Q: What is the target, and where is the site?

A: It is a Bacteroidota protein containing an intracellular proteinase inhibitor BsuPI domain, and the sequence may cover just one domain. The site is mostly strands, mixing acidic and aromatic side chains, plus a short stretch of loop.

Q: The target sequence is: MLLFSSYTVTAQRGYTEFETEDNMMVMYRWQRATFFKKDSDAVLNLRVTNQNETAVNWTYIVGFYEKGILVYQSEKNQLCFKPGQTRRGGLAGLRFSLEGMKQEDTEKEGFAWDFVTFDVEEVDSCN

The starting binder, a nanobody numbered sequentially along its chain, is: QVQLQESGGGLVQPGGSLRLSCAASGFTFSPSNVGWFRQAPGKEREFVAASRLIRGRTNYADSVKGRFTISTDNAKNTVYLQMNSLNSGDTAVYYCAAGYPSSRPASEEDAYDYWGQGTQVTVSS

Predicted complex (target, then binder):
């Protein structure tokens, strides 16, 4: 029985599946910036996997929305992924927060995050 | 008071086409995500199609891809579902759903805040 190991990798790592677009699988989780401080800012952490058989440059902008209104927009970022590569973490440019926004704000009706820009371009190799 | 009203359902032969409409009052589709779901007798309600506000993305259930098209007319505050090449597996009550953008997958019912009453589509020879 592979009850916990085969049903979702997301549940075992605390990540939630967002969506796959252009074979870029995106997973996310919300965390407090300071684990022991309940009122510290909420941080969106992305875990992204290139499911293409080629290397790609992925250009992205993340936005936070309240009732359809953009309240935060990240800088434009670009990352190169080798075929099958997963990237995550702040050094990769995959952590996002809005000063003053708390974990509970991310749970309110009408709150959402999504990509403002999501562009995938095939390349020969990452260097 | 938000109300969504579906129309355009009916009886159609296999291979035929129908266009469903969903008109909103007390709510503007332009700043929202919209979706279509369906429920056949004795089955759970299932996702059909969605159109998302952010970047204009659309999603379709595998069983309807290539046959169904979701679209919107902001001037009429109306959402459409064009259904082509219908078969008996498409027989169901079709529901329109709408809500503000959500981080939940568009295929999940809890991504939507408002629901219509449904319109019956019957595909029968």
């Amino acid at each position: 029985m592979l009850l916990f190991s085969s049903y979702t990798v997301t549940a075992q790592r605390g990540y939630t599946e967002f969506e796959t677009e252009d074979n870029m699988m995106v997973m996310y989780r919300w965390q407090r910036a300071t684990f022991f401080k309940k009122d510290s800012d909420a941080v969106l952490n992305l875990r992204v996997t290139n499911q293409n058989e080629t290397a790609v440059n992925w250009t992205y902008i993340v936005g936070f929305y309240e009732k359809g209104i953009l309240v935060y927009q990240s800088e434009k970022n670009q990352l190169c992924f080798k075929p099958g590569q997963t990237r995550r973490g702040g050094l990769a440019g995959l952590r996002f927060s809005l000063e003053g926004m708390k974990q509970e704000d991310t749970e309110k009706e009408g709150f959402a995050w999504d990509f403002v820009t999501f562009d995938v371009e095939e390349v020969d190799s990452c260097n | 008071q938000v109300q969504l009203q579906e129309s355009g359902g009916g009886l159609v032969q296999p291979g035929g086409s129908l266009r469903l409409s969903c008109a909103a009052s007390g709510f503007t589709f332009s700043p929202s995500n919209v979706g279509w779901f369906r429920q056949a007798p004795g089955k759970e309600r299932e996702f059909v199609a969605a159109s998302r506000l952010i970047r204009g993305r659309t999603n379709y259930a595998d069983s309807v891809k290539g046959r169904f098209t979701i679209s919107t007319d902001n001037a009429k505050n109306t959402v459409y579902l064009q259904m082509n090449s219908l078969n008996s597996g498409d027989t169901a009550v079709y529901y329109c759903a709408a809500g503000y953008p959500s981080s939940r997958p568009a295929s999940e019912e809890d991504a939507y805040d408002y629901w219509g009453q449904g319109t019956q589509v019957t595909v029968s020879s």

How do they meet?

A: Every structure and binding change here is a computational prediction, not an observation. In CDR2, the binder's R52, R55 and R57 form salt bridges to an acidic patch of target E19, E21 and D114. CDR3 rests on target K67 and G68 and hydrogen-bonds to the backbone of target W113. This design is the first reference, and any candidate that outranks the reference replaces it.

Q: What do R57K in CDR2 and Y100W in CDR3 do?

A: They are predicted to be strongly deleterious. R57 bridges target E19, E21 and D114, and Y100 lies against target K67, but the candidate has no reliable placement. Lysine keeps the charge without arginine's broad hydrogen-bonding head, and tryptophan adds bulk; either could be responsible.

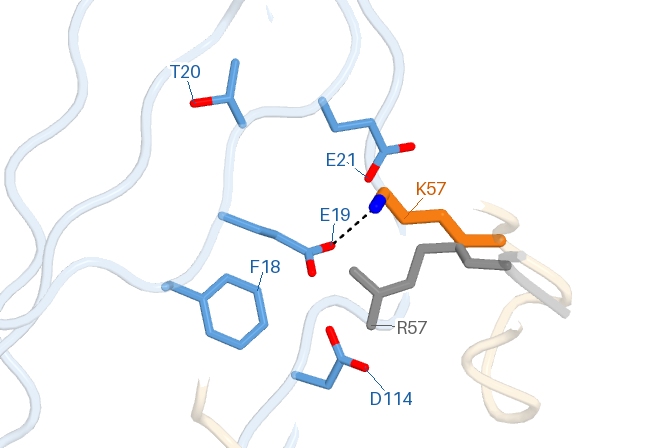
R57K near target E19, E21 and D114, with the old side chain gray, the new one orange and target residues blue. Only one of the repeated predictions is pictured each time, with dashes for its possible hydrogen bonds; the text follows the consensus of the predictions, so the two can differ.

Q: What about F29L in CDR1 with E108R in CDR3?

A: This candidate ranks higher and becomes the reference. Neither position touches the target consistently, before or after, so contacts do not explain the gain.

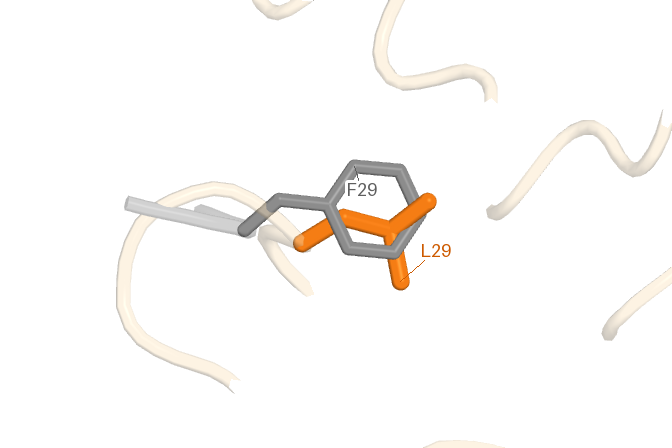
F29L, with no target residue near enough to draw.

Q: And Y100L with S103E, both in CDR3?

A: The modelled interaction gets much weaker. In the reference, Y100 contacts target K67 and G110, while S103 nestles against target W113 and hydrogen-bonds to its backbone. The candidate's pose is uncertain, so the mutations' effects cannot be separated.

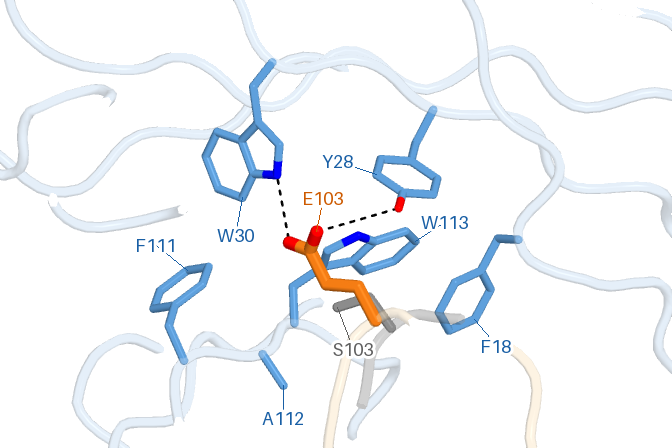
S103E near target F18, Y28, W30 and W113.

Q: Suppose S103E comes with A106L, also in CDR3?

A: That is a far poorer predicted binder. E103 hydrogen-bonds to target Y28 and W30 and lies against Y28 and W113, but serine's bond to the W113 backbone is gone. L106 loses alanine's faint contact with target E19. In this pose, the new side-chain bonds may not repay the lost backbone bond.

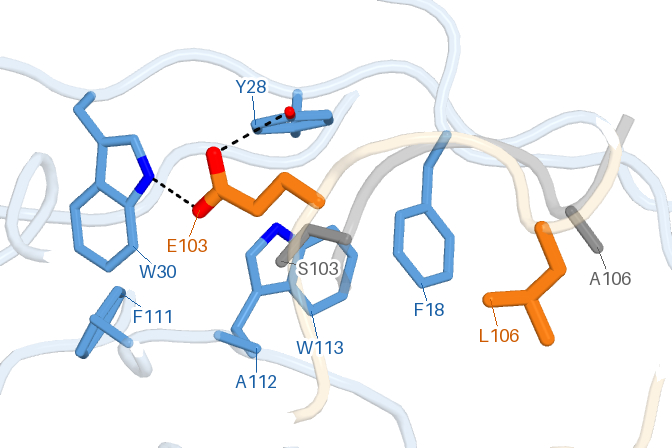
S103E and A106L, with target Y28, W30 and W113.

Q: How does L29F fare alongside S102T in CDR3?

A: It ranks lower. Position 29 stays clear of the target, and T102 only grazes target F111 and A112, much as serine grazes A112. Contacts say little here. Both comparisons at 29 fit a preference for leucine, but neither isolates it.

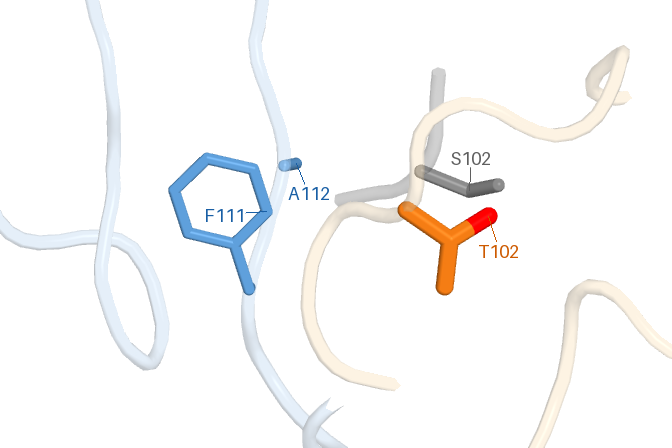
S102T beside target F111 and A112.

Q: What happens with R52K in CDR2 and P101F in CDR3?

A: The pair is predicted to destabilize the complex. K52 keeps the salt bridge to target E19 and adds one to D114. However, F101 loses proline's contact with target G68, and the binder's Y100 leaves target K67. Trading a rigid proline for a bulky ring may unsettle the loop.

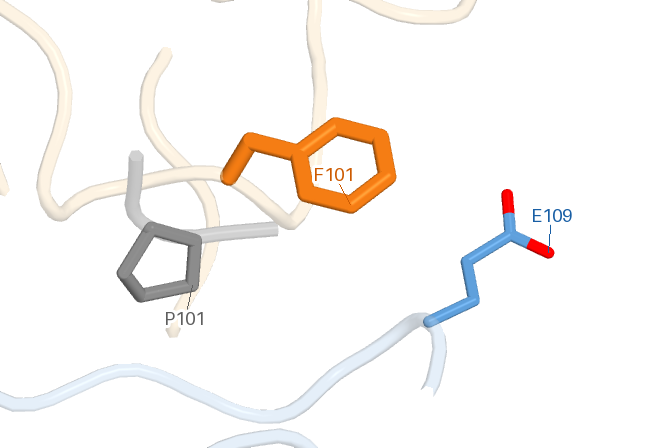
P101F with target E109, the old binder laid onto the new pose.

Q: And S103T with A106I?

A: The modelled interaction gets weaker. T103 merely brushes target Y28, giving up serine's packing and backbone bond at target W113, while I106 has no lasting contact. The binder's R104 gains a salt bridge to target E109, apparently too little compensation. Branching close to the backbone may suit this loop poorly.

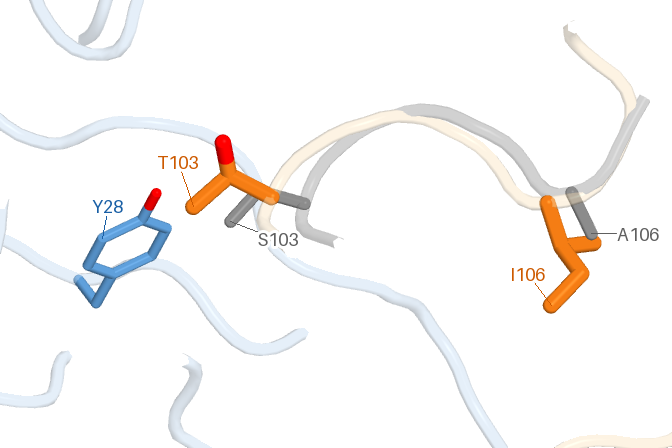
S103T and A106I with target Y28, the old binder laid onto the new pose.

Q: What about S30P in CDR1 with R57Y?

A: This is a better predicted binder and the new reference. Y57 gives up arginine's salt bridges, instead hydrogen-bonding to target E19 and laying its ring against E19 and E21. P30 stays off the target, like the serine before it.

The pose also shifts. The binder's L29 reaches target G68, and R52 gains packing and a salt bridge at target D114. Meanwhile I54, Y100 and P101 lose their contacts with target D114, K67 and G68, respectively. Position 57 evidently need not be charged, though the gain belongs to the pair.

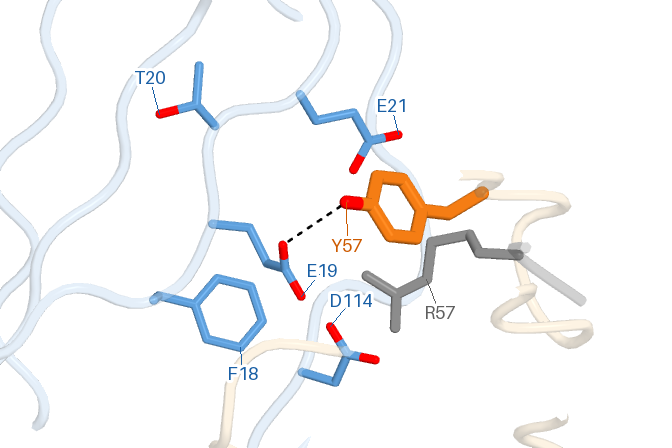
R57Y near target E19, E21 and D114.

Q: How do Y57D and S103Y compare?

A: They rank far lower, and no trustworthy pose emerges. Aspartate replaces the ring lying on target E19 and E21 with a negative charge they would likely repel. Tyrosine may also be too bulky where S103 meets the backbone of target W113.

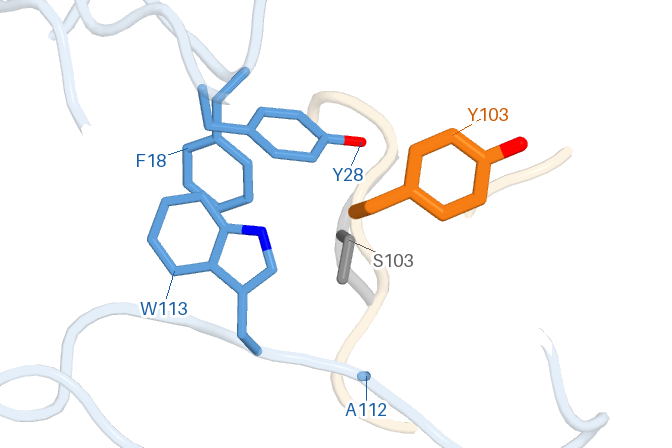
S103Y near target F18, Y28 and W113.

Q: And R52E with S103N?

A: The predicted effect is strongly deleterious. R52 pairs with target E19 and D114, so reversing its charge plausibly turns attraction into repulsion. With the candidate's placement unresolved, it is unclear whether N103 could keep serine's bond to target W113.

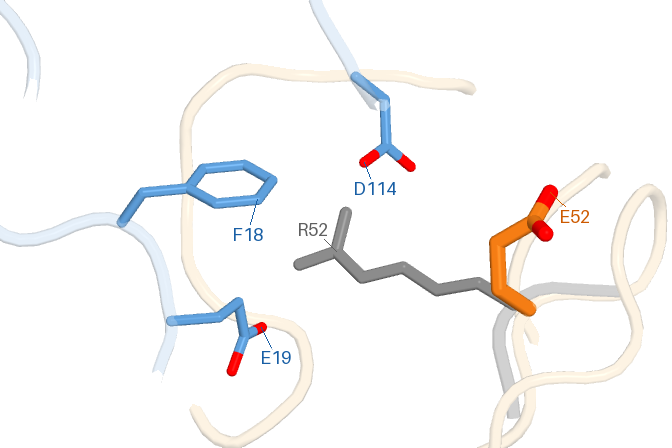
R52E with target F18, E19 and D114, the variant laid onto the earlier design's pose.

Q: What about R52I with R55K, both in CDR2?

A: They are predicted to destabilize the complex greatly, leaving no dependable pose. Isoleucine cannot form R52's salt bridges. R55 bridges target E21 and D114, hydrogen-bonds to the F115 backbone and lies along F115 and V116. Lysine retains the charge but may not manage all those roles.

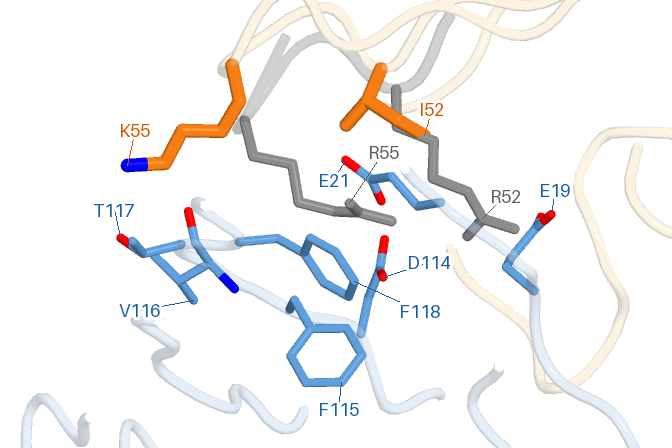
R55K and R52I with target E19, E21, D114 and F115, the variant laid onto the earlier design's pose.

Q: What do S103E and A106L do on the present reference?

A: Here they are predicted to be beneficial, and they are carried forward. E103 keeps the hydrogen bond to the backbone of target W113 and adds packing against Y28 and W113. L106 retains the backbone hydrogen bond that A106 makes to target E19 in this pose, and the binder's P105 settles against E19.

The same pair ranks far lower before S30P and R57Y arrive. Their shifted pose probably lets the longer glutamate fit without sacrificing the backbone bond.

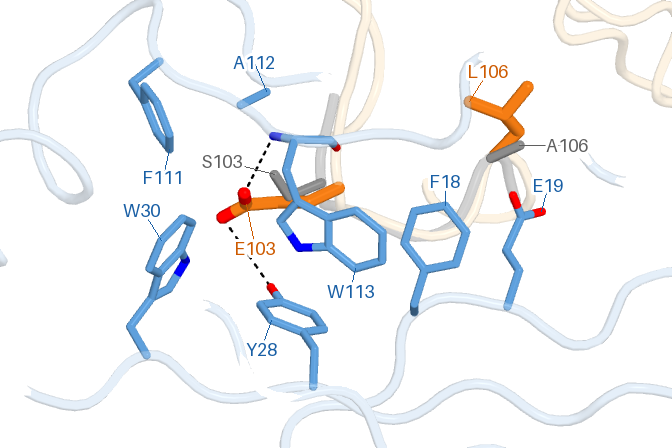
S103E and A106L, with target E19, Y28 and W113.

Q: And Y100L with R104I, in CDR3?

A: The modelled interaction gets stronger, making this the reference. L100 contacts target K67 as well as G68, where tyrosine meets only G68. I104 loses arginine's glancing contact with target F18. The binder's R55 now reaches target F118, and E103 gains a backbone-to-backbone hydrogen bond with target W113. The loop may seat more snugly, through either mutation or both.

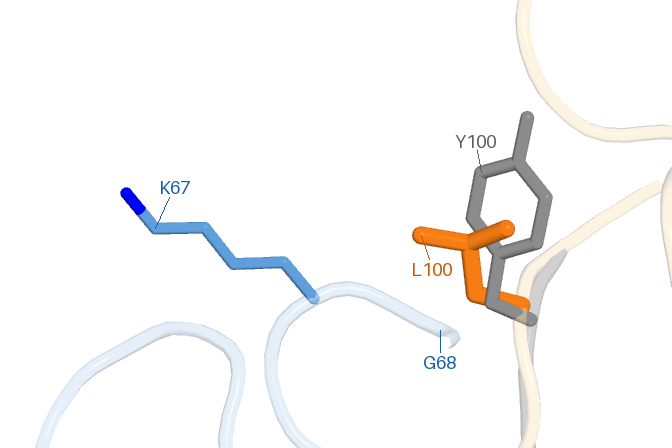
Y100L beside target K67 and G68.

Q: What about R52W with P105H in CDR3?

A: The candidate is a much poorer predicted binder, with no credible placement. Tryptophan cannot reproduce R52's salt bridges to target E19 and D114, and histidine replaces the proline resting on E19. Lost charge, crowding or a looser loop could each contribute.

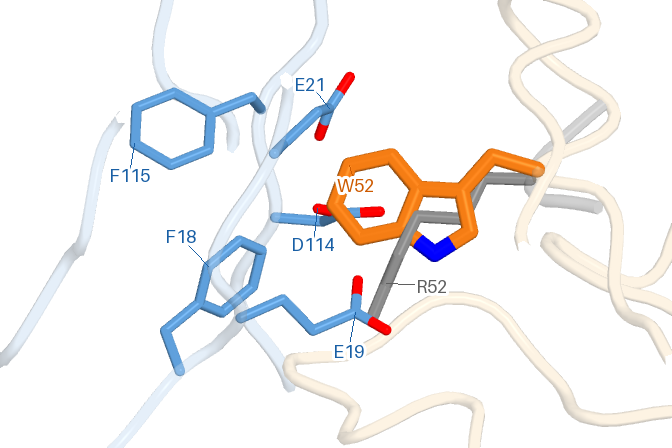
R52W with target F18, E19 and D114, the variant laid onto the earlier design's pose.

Q: And Y57H with L100R?

A: They rank far lower. H57 contacts and hydrogen-bonds to target E21 but loses E19. R100 only skims target K67 and G68, perhaps repelled by the lysine. Other contacts go too: the binder's L29 with target G68, R55 with target F118, and E103's backbone pairing with target W113.

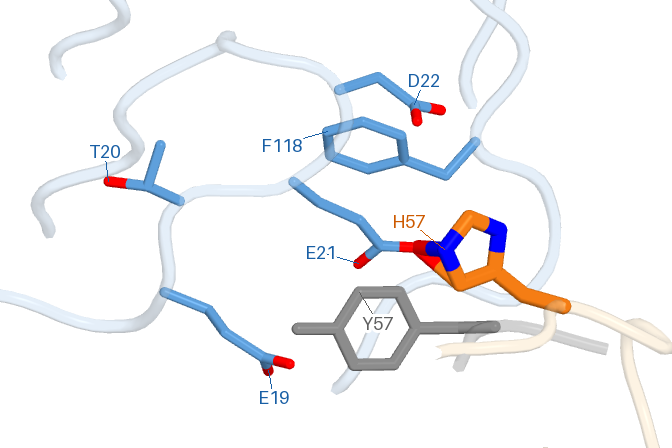
Y57H near target E19, T20 and E21.

Q: Which design is best overall?

A: The one carrying F29L, S30P, R57Y, Y100L, S103E, R104I, A106L and E108R. It is a far better predicted binder than the start, with a confidently modelled interface.

Its sequence is: QVQLQESGGGLVQPGGSLRLSCAASGFTLPPSNVGWFRQAPGKEREFVAASRLIRGYTNYADSVKGRFTISTDNAKNTVYLQMNSLNSGDTAVYYCAAGLPSEIPLSREDAYDYWGQGTQVTVSS

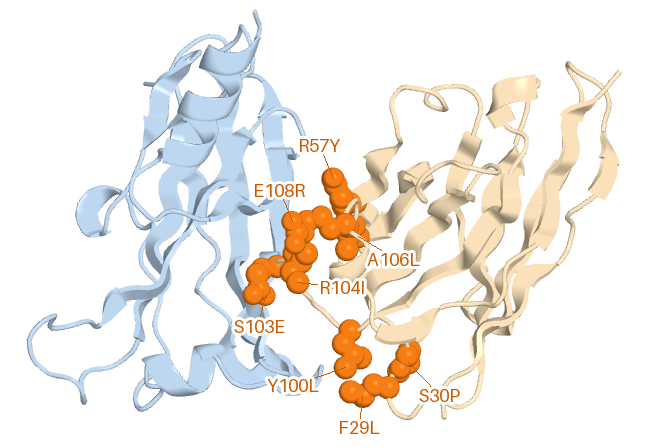
The whole final complex, target pale blue and binder pale orange, with side chains that differ from the start as orange spheres.

Q: What does this target want from a binder?

A: The predictions favor arginines at binder positions 52 and 55, pairing with target E19, E21 and D114, with R55 also engaging F115 and F118. Beside them, tyrosine at 57 offers a ring and a hydrogen bond to target E19. Leucines at 29 and 100 cover the target's K67–G68 loop, and prolines at 101 and 105 rest on target Y65 and E19. Position 106 bonds to target E19 through the backbone. Glutamate at 103 suits target F18, Y28 and W113, provided the pose preserves the hydrogen bond to the W113 backbone.

The predictions disfavor acidic side chains facing the acidic patch, replacing R52 or R55, arginine near target K67, and changes that break the W113 backbone bond. Since every mutation comes paired with another, these individual preferences remain inferences.